The target was Immunity protein 50 from Streptomyces.

Target sequence: MQIKCETWVPSHETRMLDLADIPLVYRDAKESASPTFTWNDLGDEVLIVVVGDDYSTVTLMREDTFYNLAISDSVDMREIQVSGDIAMWPEGQVLPRELGLEVLLRVPDVESLVREYRWEEQ

Starting nanobody, numbered sequentially along the chain: QVQLVESGGGLVQAGDSLRLSCAASGRTFSIFTIAWFRQAPGKEREFVAAIRWKSGKTYYADSVRGRFTISKDNAKNTVNLRMNSLKSEDTAIYYCAAKNPLFYGPIVSEEAYNYWGQGTQVTVSS

A model of the two together, with the target as the first chain:
Amino acid sequence: MQIKCETWVPSHETRMLDLADIPLVYRDAKESASPTFTWNDLGDEVLIVVVGDDYSTVTLMREDTFYNLAISDSVDMREIQVSGDIAMWPEGQVLPRELGLEVLLRVPDVESLVREYRWEEQ
Amino acid sequence: QVQLVESGGGLVQAGDSLRLSCAASGRTFSIFTIAWFRQAPGKEREFVAAIRWKSGKTYYADSVRGRFTISKDNAKNTVNLRMNSLKSEDTAIYYCAAKNPLFYGPIVSEEAYNYWGQGTQVTVSS
Repeated sequence: MQIKCETWVPSHETRMLDLADIPLVYRDAKESASPTFTWNDLGDEVLIVVVGDDYSTVTLMREDTFYNLAISDSVDMREIQVSGDIAMWPEGQVLPRELGLEVLLRVPDVESLVREYRWEEQ
Repeated sequence: QVQLVESGGGLVQAGDSLRLSCAASGRTFSIFTIAWFRQAPGKEREFVAAIRWKSGKTYYADSVRGRFTISKDNAKNTVNLRMNSLKSEDTAIYYCAAKNPLFYGPIVSEEAYNYWGQGTQVTVSS
């Protein structure tokens, strides 16, 4: 099973990683490179993890609908870095960095992720 | 990266029809939303229509509903905008745009779109 790791700064780079390599690459990732990890990019269900220095976000696409993992109801907006740019995200959907890794390592078991975490439709 | 190139603009008379095309290339647009925006002289850019690439679900601004139709062609990787019953108020530069789901924001908001074409001019004479 492979995970796509992209970095966007200074230029767009793509690596395909086996799941066993993910913990090291993820923990070494730097927000300055704007890293993104994607499982099943071309499939019917897609998991996308954005990694910052002290945060992460998790987006799940299924049945053509996008859901963000939420850890609180806070709708206050926070800046995060996405694909080399600043994006505004609800604070309740900005996660501890470690949670993004935990979720990423659970693929391809999407059903357990849906059951165990709270997801907000975008 | 997604690259977008519009075509099909031109000068037409009120009541005419026109078809715009947006050719998408580059990596991964299956999870993207593709939209048309337009900007008339001296006005802010406004949402016209959008299509979710994977499902084909469509969205329209009230000002064009019933007159414009957005569609996709998977084989050609294009999104088309058929514009019927054109009015002078439809005169604008029409832009194709793509929304990455990681850019949080509504389908109708131009700030949610991270890839843009160069635009194509549509001019409707009375």

All structures and changes in binding described here were computed from predicted interfaces, and none was measured.

## Step 1: CDR1 and CDR3

Changing the binder's threonine 33 to alanine and proline 106 to arginine reduced predicted binding. Neither original residue had a steady contact with the target, yet the variant could not be placed with confidence. The contacts did not explain the loss, and the starting design remained the parent.

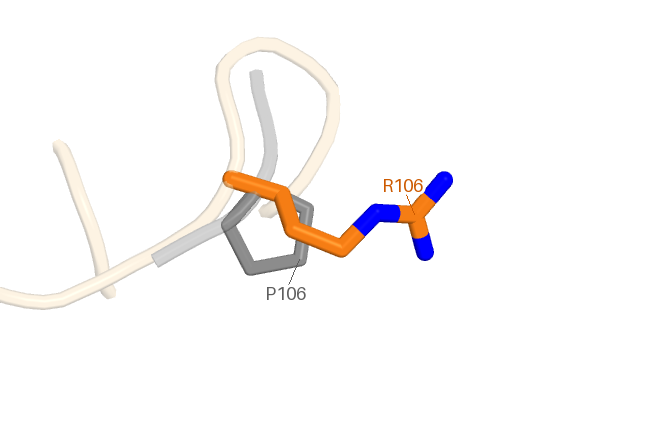
Proline 106 to arginine is overlaid on the parent's pose, old side chain gray and new orange, with no target residue (blue in these close-ups) near enough to draw. Throughout, dashed lines are the polar contacts of just the one model drawn; a bond that most other predictions lack is treated as absent in the text.

## Step 2: CDR2 and CDR3

Lysine 54 to tryptophan, proline 101 to phenylalanine, tyrosine 104 to leucine and tyrosine 115 to leucine were strongly disfavored by the calculation. In the parent, Lys54 hydrogen-bonded to the backbone of target Gly43, Pro101 lay against target Phe66, and Tyr104 rested on target Trp89, Pro90 and Gln122; Tyr115 was peripheral. No reliable pose emerged, perhaps because several anchors were altered at once.

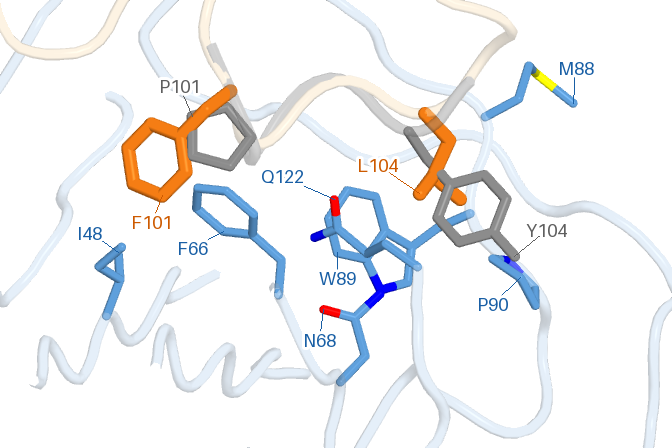
Tyrosine 104 to leucine and proline 101 to phenylalanine are shown with target Phe66, Trp89, Pro90 and Gln122.

## Step 3: CDR2 and CDR3

Predicted binding was essentially unchanged by serine 55 to alanine with tyrosine 104 to phenylalanine. Ala55 still touched target Asp64 but lost the hydrogen bond, while Phe104 kept target Pro90 and gave up Trp89 and Gln122. Neither hydroxyl appeared essential, though the changes were not kept.

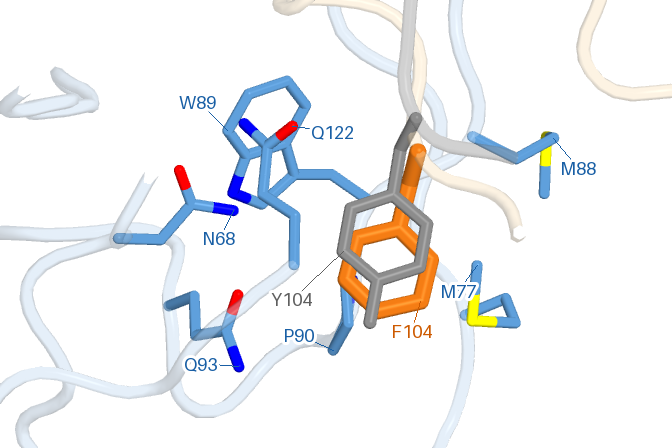
Tyrosine 104 to phenylalanine is shown near target Trp89, Pro90 and Gln122.

## Step 4: CDR3

Predicted affinity fell with asparagine 100 to glycine and tyrosine 104 to asparagine. Asn100 had only grazed target Ser83, whereas Tyr104 had covered the target's Trp89 and Pro90. The variant's pose was uncertain. A small amide is probably a poor substitute for a ring on that surface, although glycine may also have loosened the loop.

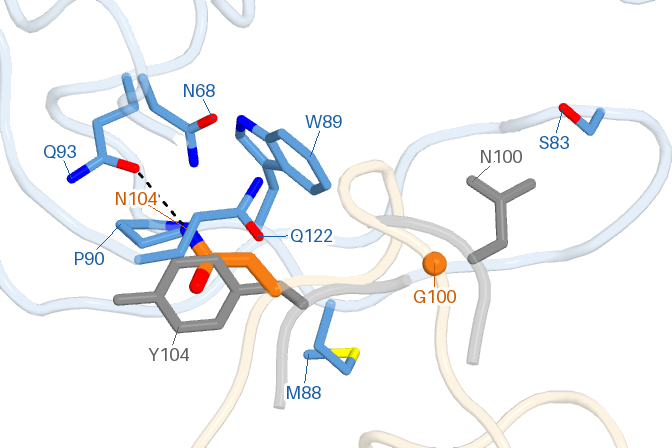
Tyrosine 104 to asparagine and asparagine 100 to glycine appear with target Ser83, Trp89 and Pro90.

## Step 5: CDR1 and CDR3

Threonine 28 to valine and leucine 102 to methionine left predicted binding about level. Position 28 lost only glancing contacts. Leu102 had sat among Ile48, Val50 and Val82 on the target's strands, and methionine kept the first two while trading Val82 for Thr36. This hydrophobic patch seemed to accept either aliphatic side chain. The parent stayed as it was.

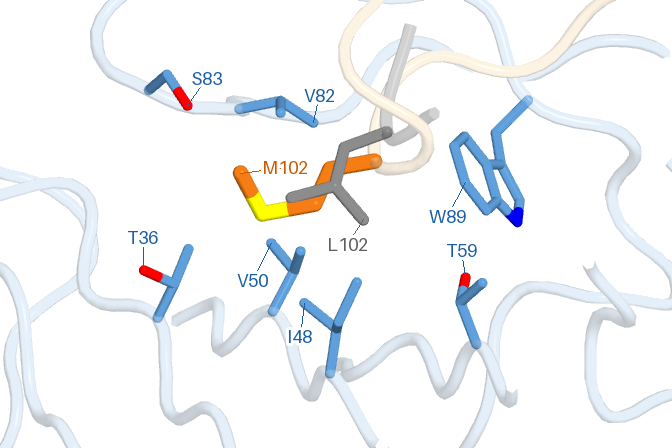
Leucine 102 to methionine is shown among target Thr36, Ile48, Val50 and Val82.

## Step 6: CDR1 and CDR3

Isoleucine 31 to leucine with phenylalanine 103 to tyrosine improved predicted binding. Leu31 kept the contact with target Phe66 and also reached Val46. Tyr103 stayed on target Val82 but packed against Ala87 in place of the charged Asp85. Elsewhere, the binder's Gln1 and Lys54 gained hydrogen bonds to the target backbone at Ser83 and Asp41, respectively. Better nonpolar fit was a plausible cause, though neither change was tested alone. Both entered the new parent.

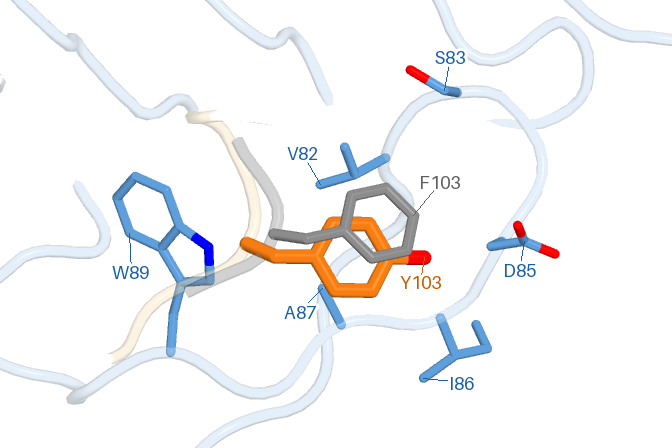
Phenylalanine 103 to tyrosine is shown beside target Val82, Asp85 and Ala87.

## Step 7: CDR3

Tyrosine 103 to asparagine and glycine 105 to threonine were expected to hurt binding. Asn103 lost the ring's packing on target Val82 and Ala87, and Thr105 lost glycine's faint contact with target Gln122. The binder's Leu102 also slipped from target Val50 toward Thr59. Asparagine was probably too short and polar to replace the ring.

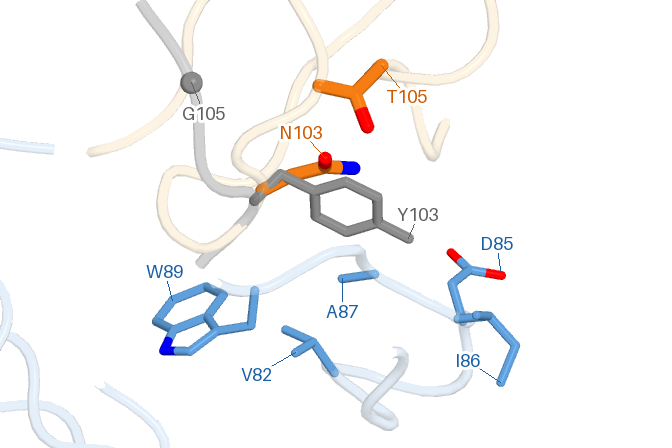
Tyrosine 103 to asparagine and glycine 105 to threonine appear with target Val82 and Ala87.

## Step 8: CDR1 and CDR3

Predicted affinity rose with serine 30 to leucine and proline 106 to arginine, and both were carried forward. Leu30 added a light touch on target Leu42 to the existing one on Asp41, and the binder's Lys54 now packed on Leu42 too. Arg106 formed a backbone-to-backbone hydrogen bond with the target's terminal Gln122. Proline has no amide hydrogen and restricts the main chain, so its removal may have allowed this bond. The same change had accompanied a loss in step 1, suggesting that its effect depended on context.

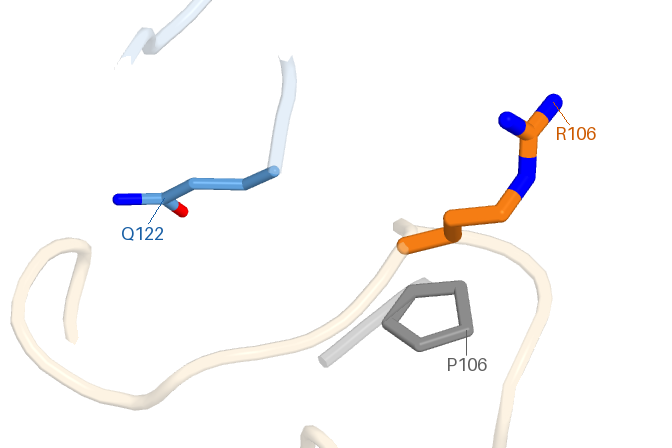
Proline 106 to arginine is shown next to target Gln122.

## Step 9: all three CDRs

The calculation strongly disfavored leucine 30 to phenylalanine, lysine 54 to arginine, tyrosine 59 to tryptophan and arginine 106 to tyrosine. Lys54 had hydrogen-bonded to the backbone of target Asp41, Leu42 and Gly43, but arginine reached only Gly43. Lysine's compact ammonium group may suit that loop better than a flat guanidinium. None of the new aromatic residues held a steady contact, and the bond from position 106 to target Gln122 disappeared.

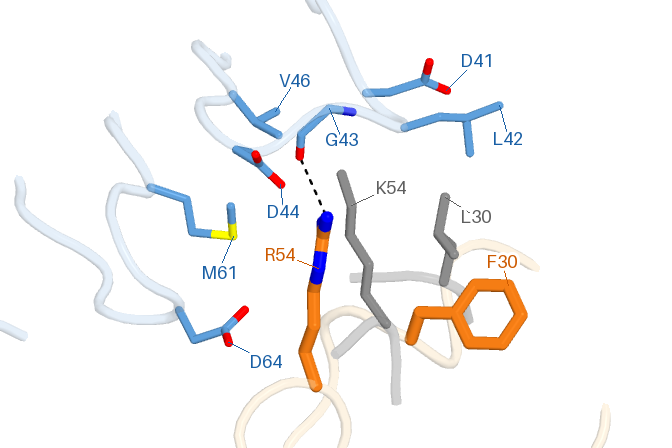
Lysine 54 to arginine and leucine 30 to phenylalanine are shown by target Asp41, Leu42 and Gly43.

## Step 10: all three CDRs

Leucine 30 to phenylalanine, tyrosine 59 to isoleucine, proline 101 to serine and tyrosine 115 to histidine sharply reduced predicted binding. Ser101 retained proline's contacts with target Phe66 and Gln122, Phe30 packed on target Asp41, and His115 hydrogen-bonded to target Asp85; Ile59 made no steady contact. However, the binder's Leu31, Lys54 and Leu102 lost their packing on target Val46, Leu42 and Val50, respectively. New peripheral contacts apparently could not offset a looser hydrophobic fit.

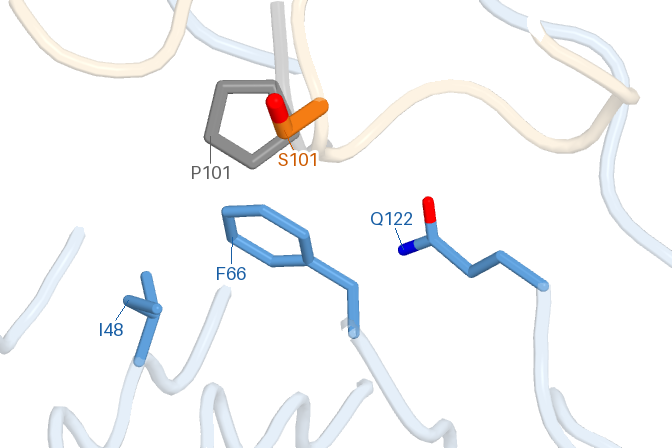
Proline 101 to serine is shown with target Ile48, Phe66 and Gln122.

## Step 11: CDR1 and CDR3

Predicted affinity fell steeply with arginine 27 to tryptophan, lysine 99 to histidine, proline 101 to isoleucine and arginine 106 to threonine. Trp27 lost arginine's packing on target Trp8, and positions 99 and 106 both lost their hydrogen bonds to target Gln122. Ile101 preserved proline's contacts. A weaker hold on the target's C terminus may have contributed, but no single change could be blamed.

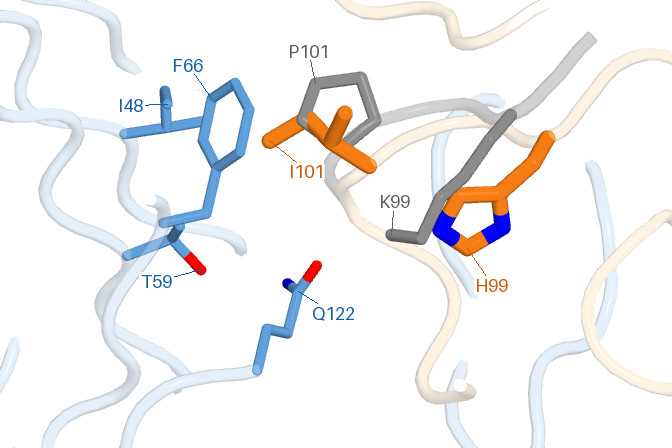
Proline 101 to isoleucine and lysine 99 to histidine appear near target Phe66 and Gln122.

## Step 12: CDR1 and CDR3

Arginine 27 to glutamate, leucine 102 to tyrosine, tyrosine 103 to threonine and glycine 105 to methionine were together expected to hurt binding badly. The model found no dependable pose. The parent's Leu102 had filled the target's Ile48, Val50 and Val82 patch, with Tyr103 alongside. Enlarging one while shrinking the other probably spoiled that fit, and Glu27 added negative charge facing an acidic target.

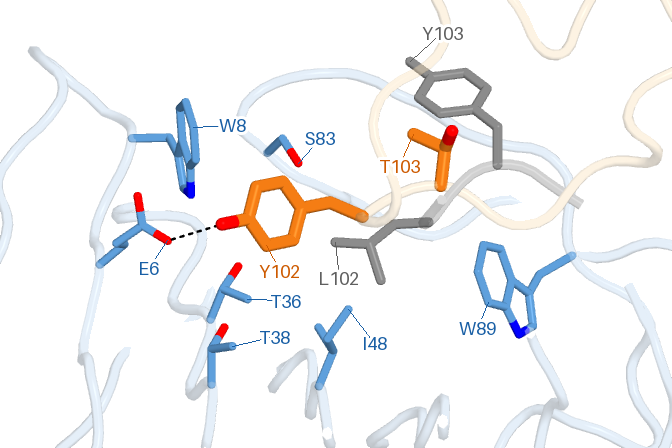
Leucine 102 to tyrosine and tyrosine 103 to threonine are shown with target Trp8, Thr36, Ile48 and Trp89.

## Step 13: CDR1 and CDR3

Threonine 33 to alanine, asparagine 100 to serine, isoleucine 107 to proline and serine 109 to asparagine were favored by the calculation, giving a new parent. None of the new residues contacted the target steadily, and only Asn100 had brushed it before. The gains lay elsewhere: the binder's Pro101 packed on target Ile48, Ser55 on target Asp64, and Lys54 on target Met61 instead of Leu42. The effect was presumably indirect, perhaps through loop shape. Like Arg106, Ala33 had also been part of the loss in step 1.

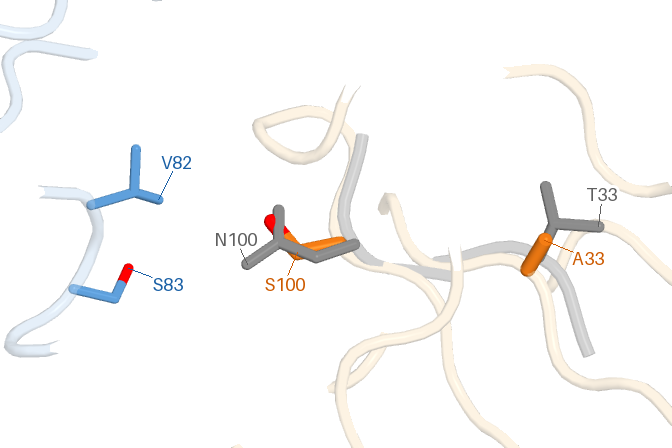
Asparagine 100 to serine and threonine 33 to alanine are shown with target Val82 and Ser83.

## Step 14: CDR3

Predicted binding was reduced by leucine 102 to alanine with tyrosine 103 to arginine. Ala102 only skimmed the target's hydrophobic patch and lost the backbone hydrogen bond to target Trp89. Arg103 kept target Ala87 and gained a backbone bond to Gln122, but left Val82. Alanine likely left the patch underfilled.

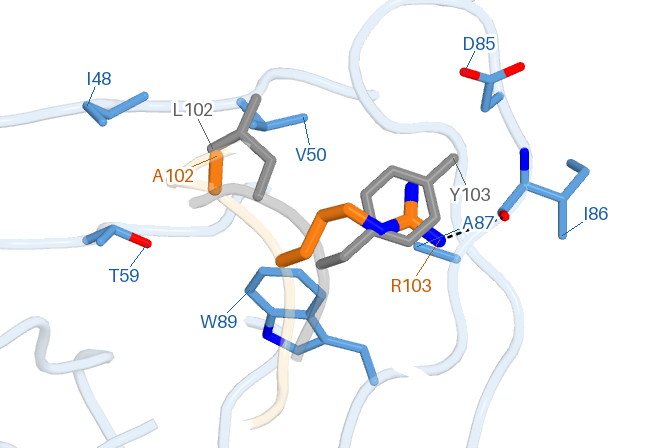
Leucine 102 to alanine and tyrosine 103 to arginine appear with target Ile48, Val50, Ala87 and Trp89.

## Step 15: CDR3

Proline 101 to phenylalanine and tyrosine 103 to phenylalanine caused a large fall in predicted affinity. The binder shifted, with Phe101 lying on target Trp8 and Ser83 instead of Ile48 and Phe66, and Phe103 leaving target Val82 and Ala87. Since the starting design had accommodated Phe103, the bulk at position 101 was the likelier cause.

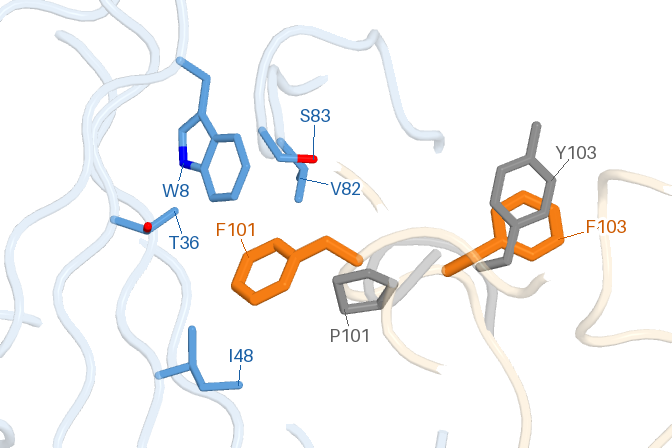
Proline 101 to phenylalanine and tyrosine 103 to phenylalanine are shown near target Trp8, Ile48 and Ser83, with the parent overlaid on the variant's pose.

## Step 16: CDR1 and CDR2

Leucine 31 to glycine and arginine 52 to proline greatly reduced predicted binding. Gly31 had no side chain to cover target Val46, and Pro52 lost arginine's packing on target Phe66 and its hydrogen bond to the Asp64 backbone. The binder's Lys54 traded its bonds to the backbone of target Asp41 and Leu42 for a salt bridge with Asp44, which apparently did not compensate.

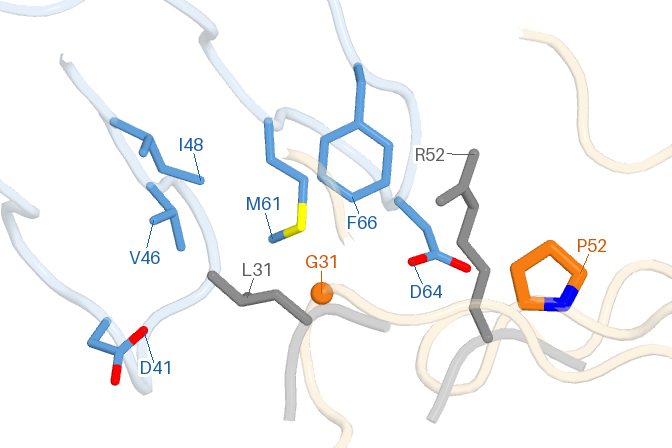
Leucine 31 to glycine and arginine 52 to proline appear with target Val46, Asp64 and Phe66.

## Step 17: CDR3

Glycine 105 to serine with arginine 106 to glutamine was strongly disfavored by the calculation. Ser105 grazed target Gln122 as glycine had, and Gln106 packed and hydrogen-bonded there, where arginine had made only light contact in this parent. The binder's Leu102, however, lost its backbone bond to target Trp89. The contacts hardly explained so large a drop; the loop may have needed glycine's flexibility or arginine's charge.

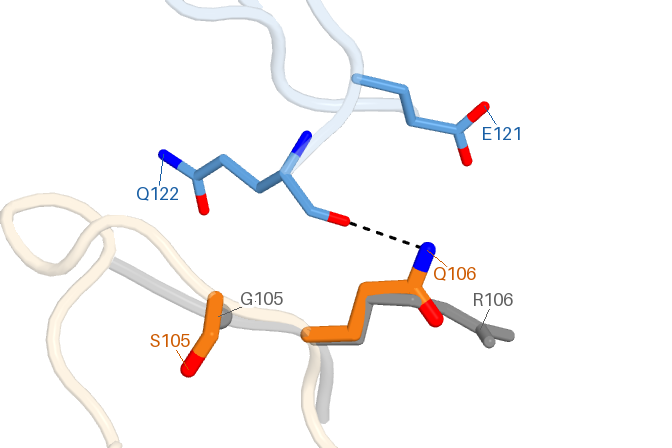
Arginine 106 to glutamine and glycine 105 to serine are shown beside target Glu121 and Gln122.

## Step 18: CDR1 and CDR3

Arginine 27 to tyrosine, lysine 99 to leucine, tyrosine 103 to arginine and arginine 106 to glutamine lowered predicted affinity by a wide margin. Tyr27 packed on target Trp8 and His12, Arg103 formed a salt bridge with target Asp85, and Gln106 again engaged target Gln122. Against this, Leu99 lost lysine's hydrogen bond to Gln122, and the binder's positions 31, 52 and 103 came off target Val46, Phe66 and Val82, respectively. As in step 10, added contacts at the rim did not seem to repay lost central packing.

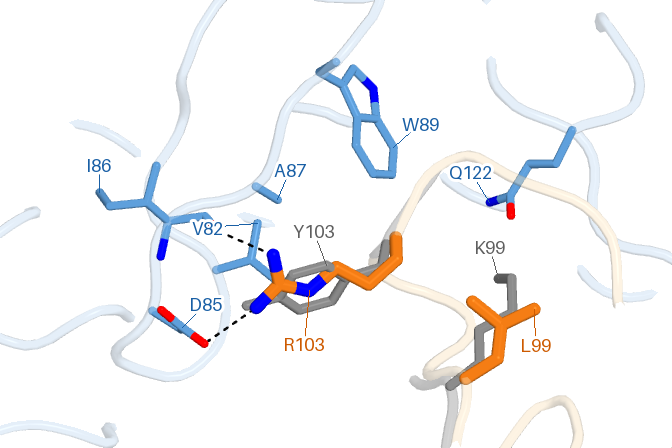
Tyrosine 103 to arginine and lysine 99 to leucine appear with target Val82, Asp85, Ala87 and Gln122.

## What the predictions favored

The best design came from step 13 and included the changes from steps 6 and 8. Its predicted binding was far better than that of the start, and its modelled interface was confident.

Final sequence: QVQLVESGGGLVQAGDSLRLSCAASGRTFLLFAIAWFRQAPGKEREFVAAIRWKSGKTYYADSVRGRFTISKDNAKNTVNLRMNSLKSEDTAIYYCAAKSPLYYGRPVNEEAYNYWGQGTQVTVSS

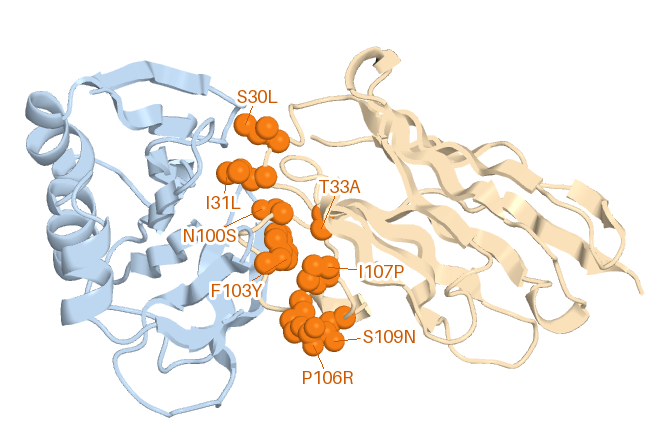
The final complex is shown with the target pale blue, the binder pale orange and side chains that differ from the start as orange spheres.

The predictions favored a closely fitted hydrophobic center in CDR3: compact Pro101 against target Ile48 and Phe66, leucine or a similar aliphatic residue at 102 on target Ile48, Val50 and Val82, tyrosine at 103 over target Val82 and Ala87, and an aromatic ring at 104 on target Pro90. In CDR1, Leu30 and Leu31 extended the nonpolar contact to target Leu42 and Val46.

Around that center, the calculation favored long, basic side chains on the binder: Lys54 bonding to the target backbone from Asp41 to Gly43, Arg52 spanning target Asp64 and Phe66, Lys99 and Arg106 by target Gln122, and Arg27 on target Trp8. Most of these assignments rested on combined changes and remained inferences. The predictions argued against replacing the binder's Pro101 or Gly105, putting a very small or bulky residue at 102, removing the ring at 103 or 104, and trading central packing for salt bridges at the edge.